# Reshaping an antibody against ribosomal protein eL38

The surface this antibody covered was a short loop, flanked by helices on one side and a strand on the other. It belongs to eL38, a protein of the large ribosomal subunit of *Theileria parva*. All structures and outcomes described here were computed, and none was measured in an experiment.

Target sequence: MPKELKELKDYLSVLKRPDARSVVVYKKKSKGGLLSTKFKVRCSRYLYTFSVPNQVKAAKVEATIPSHLEKKVITNKKN

Starting antibody Fv: VH: EVQLVQSGAEVKKPGESLKISCKGSGYDFGFYEIGWVRQMPGKGLEWMGIIILALSQIRYSPSFQGQVTISADKSITTAYLQWSSLKASDTAMYYCARQDKDRGLDYWGQGTLVTVSS VL: DIVMTQTPLSSPVTLGQPASISCRSSQSLLNLDGNSSLSWLQQRPGQPPRLLIYDVSNLFSGVPDRFSGSGAGTDFTLKISRVEAEDVGVYYCMQHLGGRVTFGGGTKVEIK

Computed backbone of the complex, before any changes:
């Protein structure tokens, strides 16, 4: 069952966990052409999701993914 | 204009302490990582460890664990490398570099030469 | 730790001729995105290292296109199509898989 993270500090706390192993950067284009980004952190029990609708902020959040965690970027278009 | 500017050369005696600095500018310092690299005279490159500024975490190469201390002060965008008791074998050039997940060590400081002699 | 083995140790090259540097890793450098975490550095005499190539084949900003990288798995190559005087220095391969970095032993490129 996915867990939603509300704030940047909560997302960073999950990244610190010893059982955090990967981050999927899921980019989705909306009807208006705006790109929304979800950062999905895989841990042993849960998939934690941090949603960042602001593209500038999302780029900064992506930079925080530490070099020791695996990263995968997925871009999904919708009609 | 990513820049890493290191503190100046040091001449020390065995047993003295030392803290050298690496000041970052031109990017959001607290969102990235800083690695430290040693180059002994006439030798290759050795990765010493990393500070993950966004997580306030430090990871050392096994060869350097317990030999040095890595730290940072985000308020002045500065990372540090520190010895409590220098040895002659610590004589080397020390680089800081920004560590990036995709690029590795992408931007490098100019180096700090540390000379330890009696 | 992943061991990086670099050959040759020294590469004297006639000005304007190609140079080729080989790097082998003790294990696969493939990451989750399907890219290999292998970069190339150049260190000119008396200067800090600088990044040339990342993800095996991508030129870093400001690096001339006479530099190219190739490889997969555990075997990687840096090529200089036409060596210029400013290319003199030591070249290092660098792996950064899993956030831990190791370097090849270096290859000295010099004009003969």
């Amino acid at each position: 069952m996915p867990k939603e993270l509300k704030e940047l500090k909560d997302y960073l706390s999950v990244l610190k966990r010893p059982d955090a192993r990967s981050v999927v950067v899921y980019k989705k284009k909306s009807k208006g052409g705006l790109l929304s980004t979800k950062f999905k952190v895989r841990c042993s029990r849960y998939l934690y999701t941090f949603s960042v609708p602001n593209q500038v902020k999302a780029a900064k959040v992506e930079a925080t993914i530490p070099s020791h965690l695996e990263k995968k970027v997925i871009t999904n278009k919708k009609n | 204009e990513v820049q890493l500017v290191q503190s100046g050369a040091e001449v020390k005696k065995p047993g003295e302490s030392l803290k050298i600095s690496c000041k970052g500018s031109g990017y959001d310092f607290g969102f990235y990582e800083i690695g430290w690299v040693r180059q002994m005279p006439g030798k290759g490159l050795e990765w010493m460890g990393i500070i993950i500024l966004a997580l306030s975490q430090i990871r050392y190469s096994p060869s350097f664990q317990g030999q040095v201390t890595i730290s940072a002060d985000k308020s002045i965008t500065t990372a540090y490398l520190q010895w409590s008791s220098l040895k002659a074998s610590d004589t080397a050039m020390y680089y800081c570099a920004r560590q990036d997940k995709d690029r590795g060590l992408d931007y490098w400081g100019q180096g700090t030469l540390v000379t330890v002699s009696s | 730790d992943i061991v990086m083995t670099q050959t040759p140790l020294s590469s004297p090259v006639t000005l304007g001729q190609p140079a080729s540097i080989s790097c082998r890793s003790s294990q696969s450098l493939l990451n989750l995105d399907g890219n290999s975490s292998l970069s190339w550095l150049q260190q000119r005499p008396g200067q800090p290292p600088r990044l040339l190539i990342y993800d095996v084949s991508n030129l870093f900003s400001g690096v001339p296109d006479r530099f190219s990288g190739s490889g997969a798995g555990t075997d990687f190559t840096l090529k200089i199509s036409r060596v210029e005087a400013e290319d003199v220095g030591v070249y290092y391969c660098m792996q950064h898989l899993g956030g831990r970095v190791t370097f090849g032993g270096g290859t000295k490129v010099e004009i003969k």

Antibody residues are marked HC (heavy chain) or LC (light chain), and unmarked residues belong to the target. Numbering is sequential along each chain.

In the starting model, CDR-H1 and CDR-H2 lay against the helices, and CDR-L1 met the strand from Glu70 to Val73. Both chains converged on the loop around Ser67. Each mutant was made from the best design so far, called the parent, and compared with it.

## HC leucine 55 to phenylalanine, LC leucine 32 to tyrosine, LC aspartate 33 to arginine

This mutant came out far behind in the prediction. In the parent, HC Leu55 rested among Leu12, Leu15, Lys16 and Pro66, while the two LC residues hydrogen-bonded to the strand. Larger side chains may have crowded either site, but the mutant could not be placed reliably enough to tell.

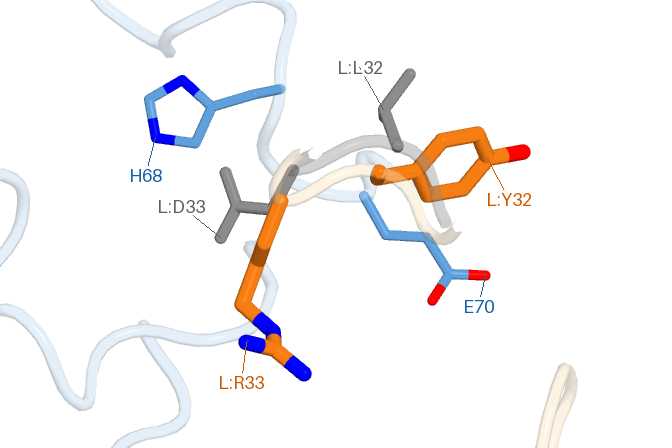
LC leucine 32 to tyrosine and aspartate 33 to arginine near His68 and Glu70, with the parent overlaid on the new pose (old side chains gray, new orange, target blue). Only one of the repeated predictions is pictured each time, with dashes for its possible hydrogen bonds; the discussion ignores those that don't recur across predictions.

## HC glutamine 57 to tyrosine, HC arginine 59 to leucine, LC glycine 99 to tyrosine

Computed binding went down sharply. HC Arg59 had hydrogen-bonded to His68, which a leucine side chain cannot do, and LC Gly99 in CDR-L3 had met Ser67 backbone to backbone. Such a close approach may leave little room for tyrosine, although the new arrangement was too uncertain to interpret.

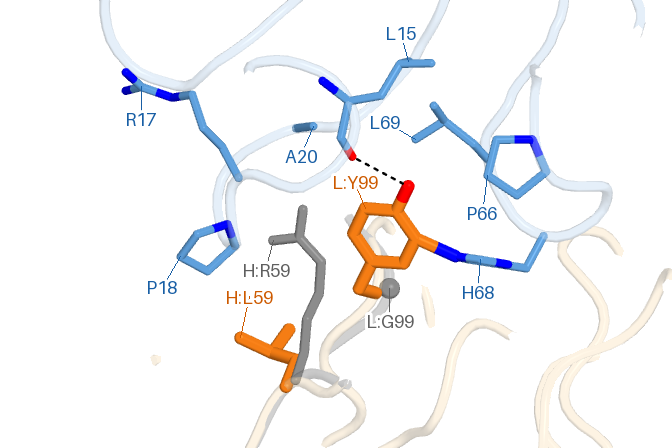
LC glycine 99 to tyrosine and HC arginine 59 to leucine near Pro66, His68 and Leu69, with the parent overlaid.

## HC lysine 101 to phenylalanine, LC aspartate 33 to proline

The prediction hardly moved, and the parent stayed. In CDR-H3, HC Phe101 kept the lysine's packing against Ser67, Glu70 and Lys71 but lost its hydrogen bonds to the loop backbone. LC Pro33 traded a bond to Val73 for contact with Lys71 and Lys72. Packing may have offset the polar losses.

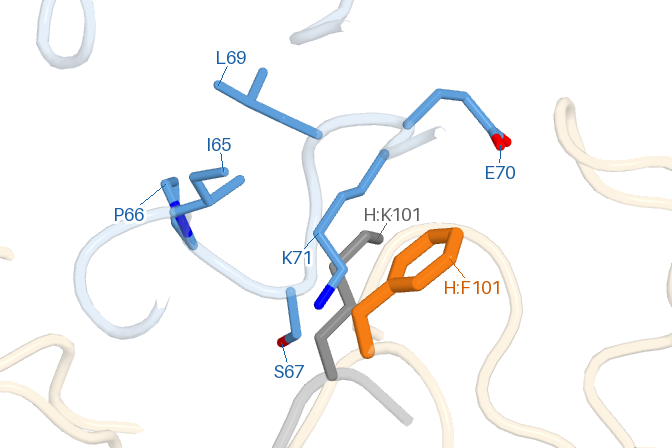
HC lysine 101 to phenylalanine beside Ser67, Glu70 and Lys71.

## HC phenylalanine 31 to tyrosine, HC aspartate 102 to threonine, LC glycine 99 to glutamate

These replacements were predicted to weaken binding greatly. HC Phe31 had leaned on Lys60 and Thr64, and HC Asp102 had formed a salt bridge with Lys71. The mutant removed that pairing and put a charge where glycine had met Ser67. No dependable structure emerged to separate these effects.

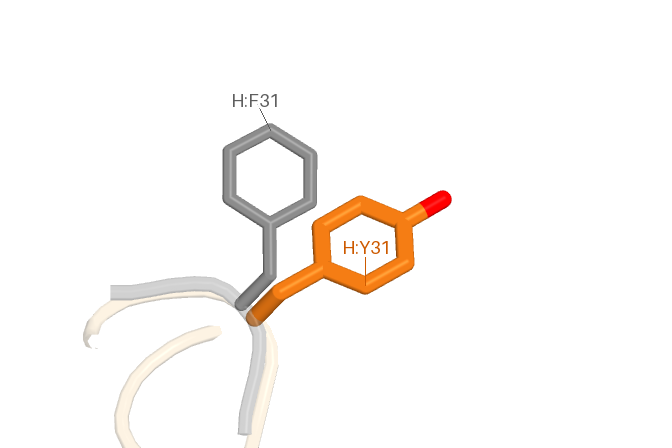
HC phenylalanine 31 to tyrosine, with the parent overlaid and no target residue near enough to draw.

## HC tyrosine 32 to serine, LC leucine 29 to isoleucine, LC aspartate 33 to asparagine

Computed binding stayed about level, so nothing was carried forward. The small HC Ser32 lost the tyrosine's contact with Ala63, and LC position 29 had no lasting contact in either form. LC Asn33, whose amide can both donate and accept hydrogen bonds, reached the backbone of Lys71 as well as Val73.

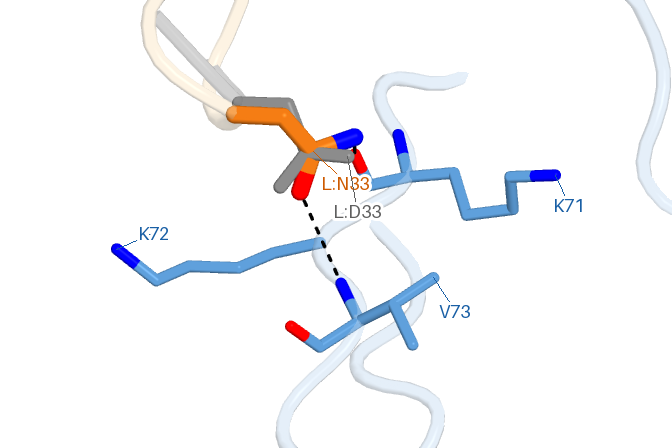
LC aspartate 33 to asparagine beside Lys71, Lys72 and Val73.

## HC arginine 59 to asparagine, LC glycine 99 to glutamine

The pair came out behind in the prediction. The shorter HC Asn59 let go of His68, and LC Gln99 bonded to that histidine where glycine had bonded to Ser67. Elsewhere, HC Leu55 lost Leu12 and HC Asp102 approached the similarly charged Glu62, suggesting a less favorable seating.

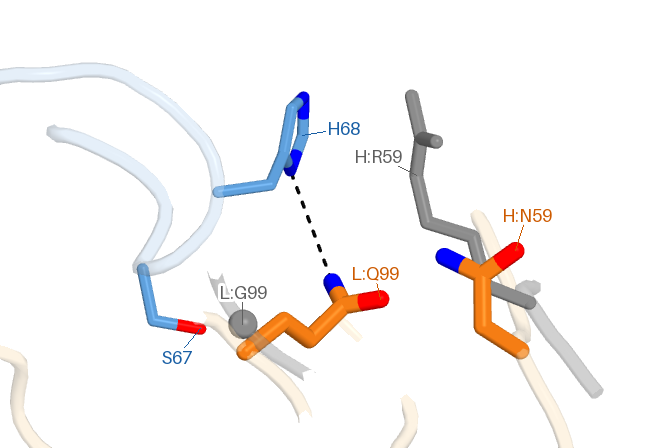
LC glycine 99 to glutamine and HC arginine 59 to asparagine near Ser67 and His68.

## HC phenylalanine 31 to leucine, HC tyrosine 32 to serine, HC lysine 101 to glutamine

This mutant roughly tied with the parent in the prediction and was not kept. HC Leu31 touched Lys60 and picked up Ala63, which HC Ser32 had released. HC Gln101 kept the hydrogen bond to Leu69's backbone. Salt bridges to Lys60 and Lys71 disappeared, perhaps balanced by a new hold of HC Gln57 on Lys16.

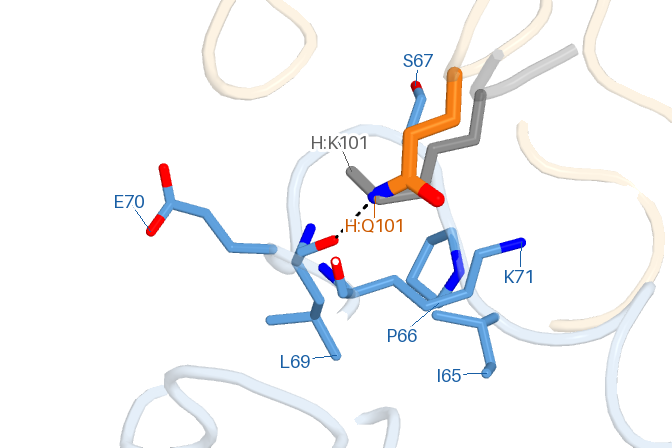
HC lysine 101 to glutamine beside Ser67, Leu69 and Lys71.

## LC aspartate 33 to asparagine, LC glycine 99 to arginine

Computed binding fell steeply, and the antibody's placement became uncertain. The parent residues had held the backbone of Val73 and Ser67. Because LC Asn33 had been tolerated earlier, the likelier cause was a bulky arginine where glycine had approached the loop.

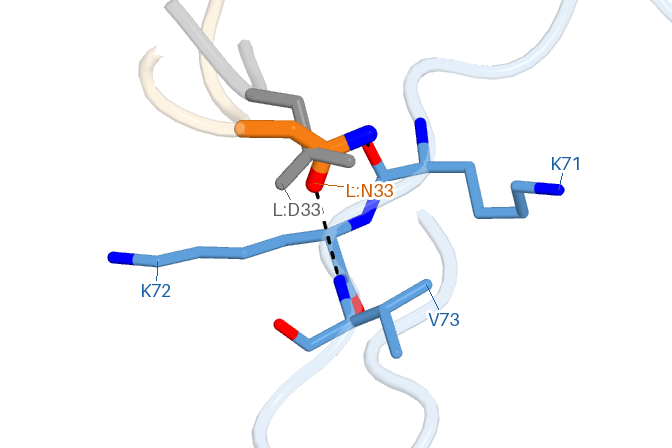
LC aspartate 33 to asparagine near Lys71, Lys72 and Val73.

## HC lysine 101 to arginine, LC aspartate 33 to asparagine, LC glycine 98 to arginine

This combination came out slightly ahead in the prediction and became the parent. LC Gly98 had only grazed the loop, whereas arginine formed a salt bridge with Glu70. HC Arg101 hydrogen-bonded to the backbone of Ile65, Pro66 and Leu69, and LC Asn33 shifted from Val73 to Lys71. The gain may have been limited by HC Arg101 lying near the positive Lys71, and by lost salt bridges to Lys60 and Lys71.

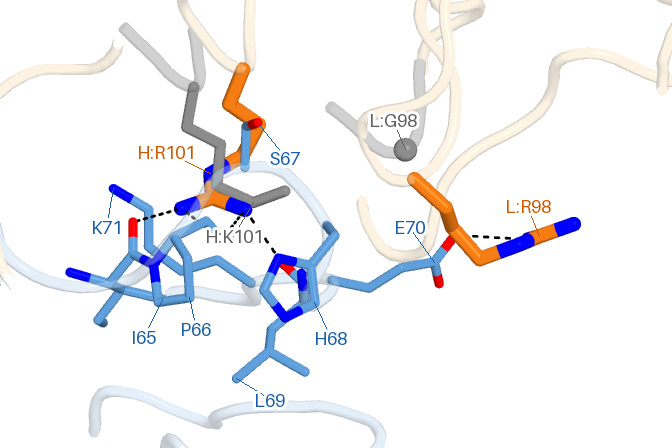
HC lysine 101 to arginine and LC glycine 98 to arginine along the stretch from Ile65 to Lys71.

## HC phenylalanine 31 to leucine, HC glutamine 57 to leucine, HC arginine 101 to isoleucine

Computed binding went up, and all three replacements were carried forward. HC Leu31 retained only Lys60 among the phenylalanine's partners, and HC Leu57 lay against Lys16 without the glutamine's hydrogen bond. HC Ile101 gave up the backbone bonds but still touched Ser67 and Lys71. Removing a positive charge there may have helped, as HC Asp102 regained its salt bridge with Lys71.

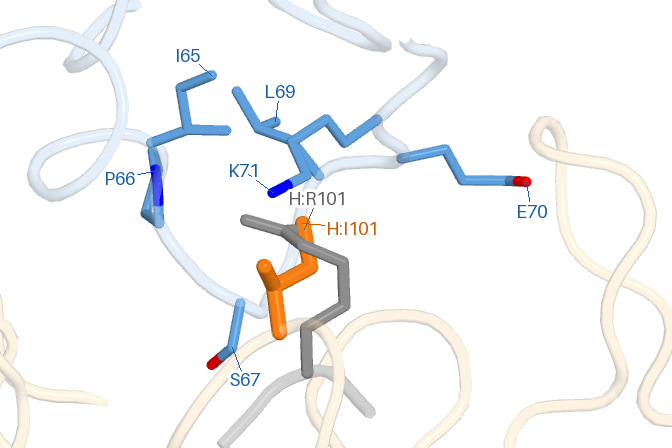
HC arginine 101 to isoleucine beside Ser67 and Lys71.

## HC leucine 31 to glutamine, LC leucine 32 to lysine, LC arginine 98 to histidine

The prediction put this mutant far behind, without a trustworthy structure. HC Leu31 had touched Lys60, and LC Leu32 had rested on Glu70, Lys71 and Lys72. A lysine beside those strand lysines could be repelled, and histidine, shorter and mostly neutral, would probably not preserve the salt bridge to Glu70.

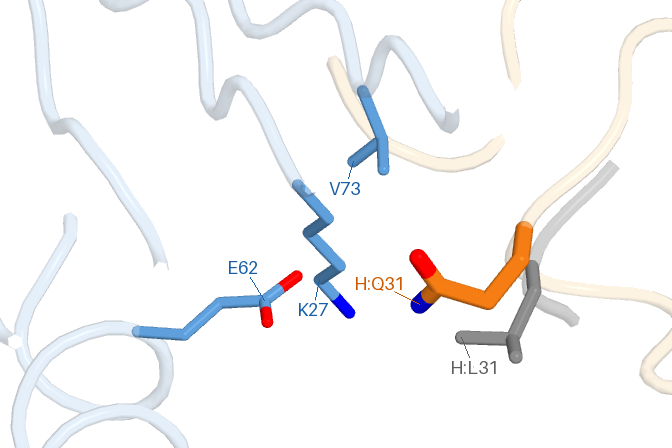
HC leucine 31 to glutamine near Lys27, Glu62 and Val73, with the parent overlaid.

## HC arginine 59 to tyrosine, HC isoleucine 101 to threonine, LC arginine 98 to glutamine

A large drop in computed binding followed. HC Tyr59 touched His68 without the arginine's hydrogen bond, and the smaller HC Thr101 only brushed the loop. LC Gln98 reduced the salt bridge with Glu70 to a hydrogen bond. These losses plausibly added up.

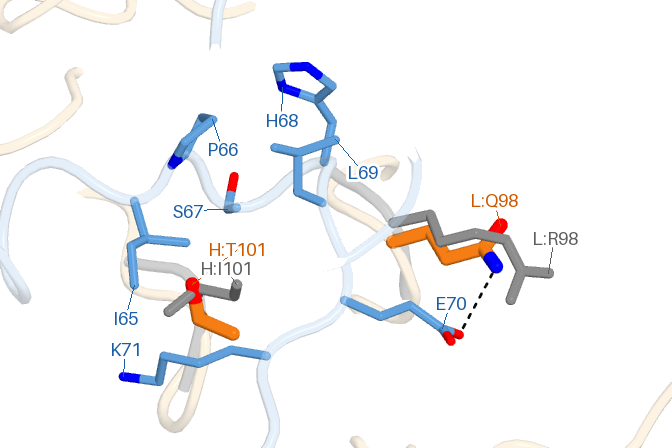
HC isoleucine 101 to threonine and LC arginine 98 to glutamine near Ser67, Glu70 and Lys71.

## HC alanine 54 to isoleucine, HC isoleucine 101 to arginine

The pair was predicted to strengthen binding and became the parent. Where alanine had touched Thr64, HC Ile54 reached the hydrophobic Leu12. HC Arg101 restored its backbone bonds to Ile65, Pro66 and Leu69, though the salt bridge to Lys71 went again. Since an earlier mutant had improved while losing this arginine, the new hydrophobic contact may have mattered more, but neither replacement was tried alone.

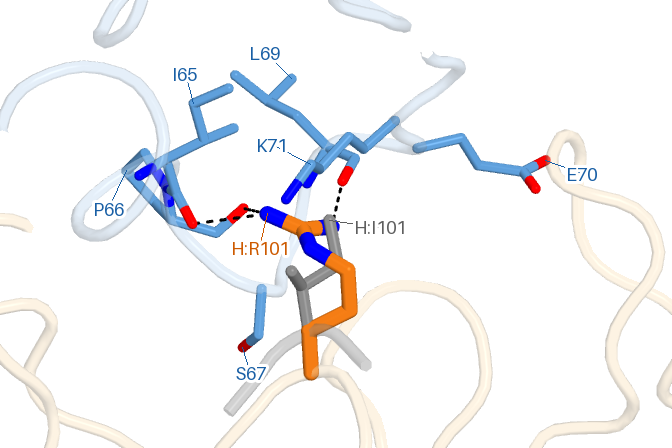
HC isoleucine 101 to arginine beside Ile65, Pro66, Leu69 and Lys71.

## HC isoleucine 52 to glutamine, HC arginine 101 to glutamine, LC serine 36 to asparagine

Computed binding went down a long way. HC Ile52 had lain against Pro66 and His68, whereas glutamine kept Pro66 and bonded to Thr64's backbone. HC Gln101 lost the bonds to Ile65 and Pro66, and LC position 36 stayed out of regular contact. With HC Gln101 tolerated before, the polar replacement at HC position 52 seemed the stronger suspect.

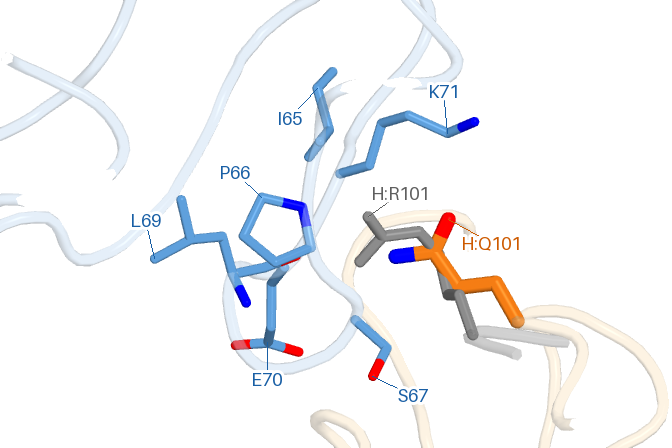
HC arginine 101 to glutamine near Ile65, Pro66 and Leu69.

## HC tyrosine 32 to methionine, LC leucine 32 to glutamate, LC arginine 98 to asparagine

Predicted binding was essentially unchanged, and the parent remained. HC Met32 lost Thr64, LC Glu32 brought a negative charge next to Glu70, and LC Asn98 gave up the salt bridge to it. The contacts did not explain why this cost so little.

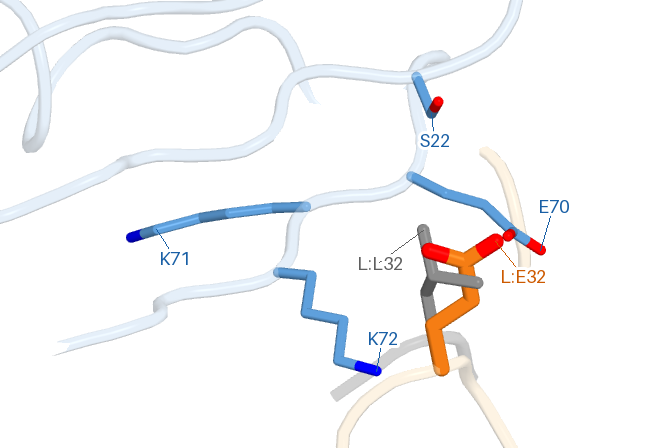
LC leucine 32 to glutamate beside Glu70, Lys71 and Lys72.

## HC glutamate 33 to tyrosine, HC leucine 55 to isoleucine, HC arginine 59 to tyrosine

This trio finished far behind in the prediction. HC Glu33 had hydrogen-bonded to both the backbone and side chain of Ser67, and tyrosine kept neither bond. HC Ile55 lost Leu12, as did HC Ile54, while HC Tyr59 only skimmed His68. The hold on both loop and helix appeared to loosen.

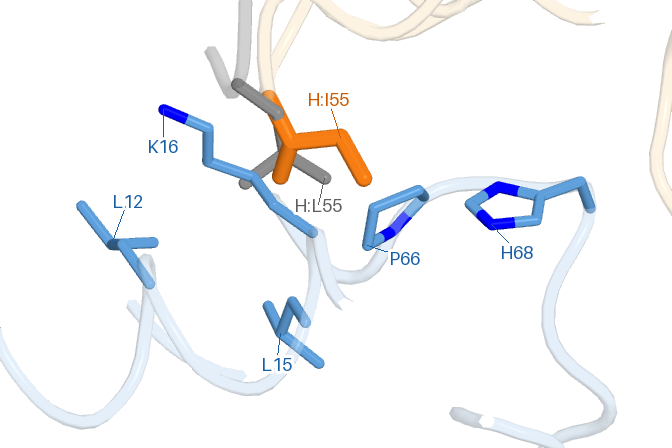
HC leucine 55 to isoleucine among Leu12, Leu15, Lys16 and Pro66.

## LC leucine 32 to asparagine, LC asparagine 33 to leucine, LC glycine 99 to glutamine

Together these were predicted to weaken binding. LC Asn32 bonded to Glu70 but lacked the leucine's packing, and LC Leu33 exchanged the Val73 bond for contact with Lys71 and Lys72. LC Gln99 still bonded to Ser67, though no longer backbone to backbone, which may have been a poorer fit.

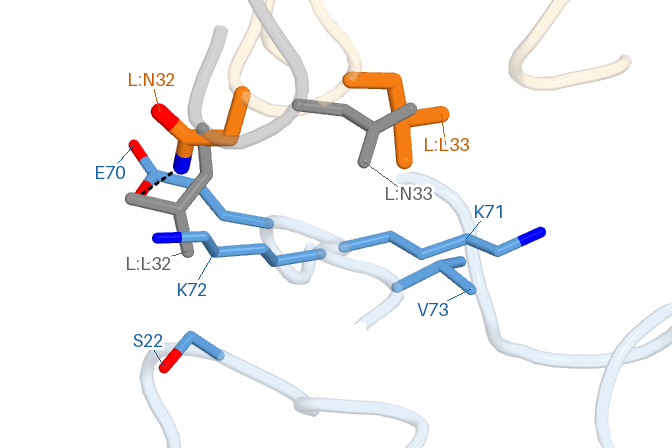
LC leucine 32 to asparagine and asparagine 33 to leucine along Glu70 to Val73.

## HC serine 56 to glutamate, LC leucine 32 to glutamine, LC glycine 99 to leucine

Computed binding went down. HC position 56 stayed at the fringe near Lys16, and LC Gln32 still held Glu70. LC Leu99 pressed against Ser67 and His68 in place of the glycine's backbone bond, perhaps nudging the loop away, since HC Glu33 lost Pro66 and HC Arg59 lost His68.

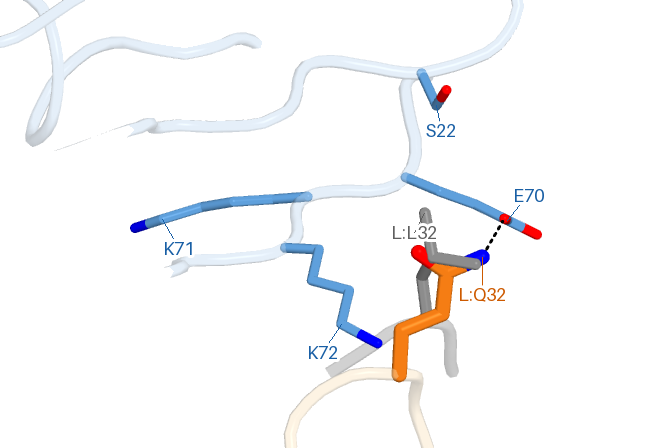
LC leucine 32 to glutamine beside Glu70 and Lys72.

## HC leucine 31 to isoleucine, HC arginine 101 to isoleucine, LC asparagine 33 to aspartate

The mutant came out about even in the prediction and was set aside. HC Ile31 added Lys60 to its contact with Thr64, and LC Asp33 kept the Val73 bond. HC Ile101 lost the arginine's backbone bonds, but returning salt bridges to Lys60 and Lys71 may have compensated.

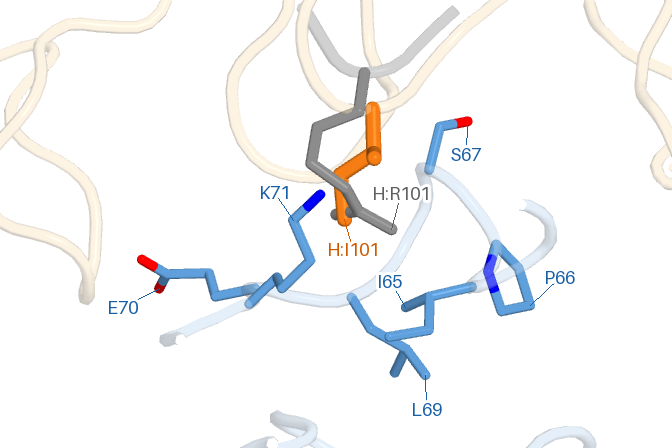
HC arginine 101 to isoleucine beside Pro66, Ser67 and Lys71.

## What the target wants from a binder

The best design overall was the mutant that introduced HC Ile54 and restored HC Arg101. It also carried HC Leu31, HC Leu57, LC Asn33 and LC Arg98, and it came out far ahead of the start in the prediction, with a confidently modelled interface.

Final antibody Fv: VH: EVQLVQSGAEVKKPGESLKISCKGSGYDFGLYEIGWVRQMPGKGLEWMGIIILILSLIRYSPSFQGQVTISADKSITTAYLQWSSLKASDTAMYYCARQDRDRGLDYWGQGTLVTVSS VL: DIVMTQTPLSSPVTLGQPASISCRSSQSLLNLNGNSSLSWLQQRPGQPPRLLIYDVSNLFSGVPDRFSGSGAGTDFTLKISRVEAEDVGVYYCMQHLRGRVTFGGGTKVEIK

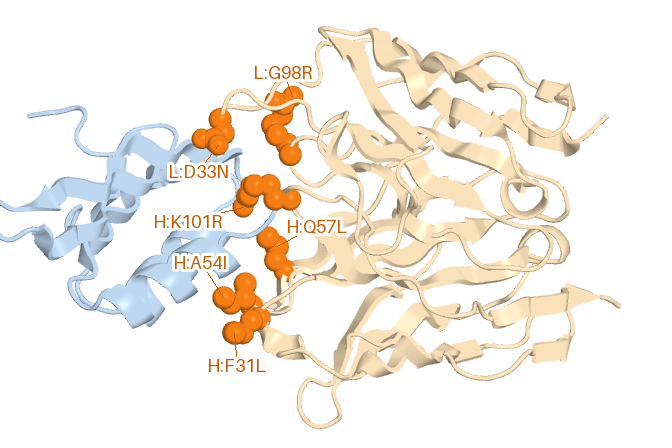
The final complex, with the target pale blue, the antibody pale orange and side chains that differ from the start as orange spheres.

Because replacements always came in groups, the lessons for single positions are inferences. The predictions favored a close hold on the Ser67 loop, with HC Glu33 accepting hydrogen bonds, HC Arg59 beside His68 and glycine at LC position 99. Toward Pro66, His68 and the Leu12 helix, they favored aliphatic side chains at HC positions 52, 54, 55 and 57.

HC position 101 accepted either arginine for backbone bonds or isoleucine for packing. Along the strand, LC Leu32 and LC Arg98 suited Glu70 without being indispensable, and either asparagine or aspartate at LC position 33 could hold Val73.

The clearest thing to avoid was a large side chain at LC position 99, since every mutant that replaced this glycine fell behind in the prediction. So did every mutant that altered HC Arg59 or HC Leu55, and the single attempts at a polar HC position 52 and an aromatic HC position 33.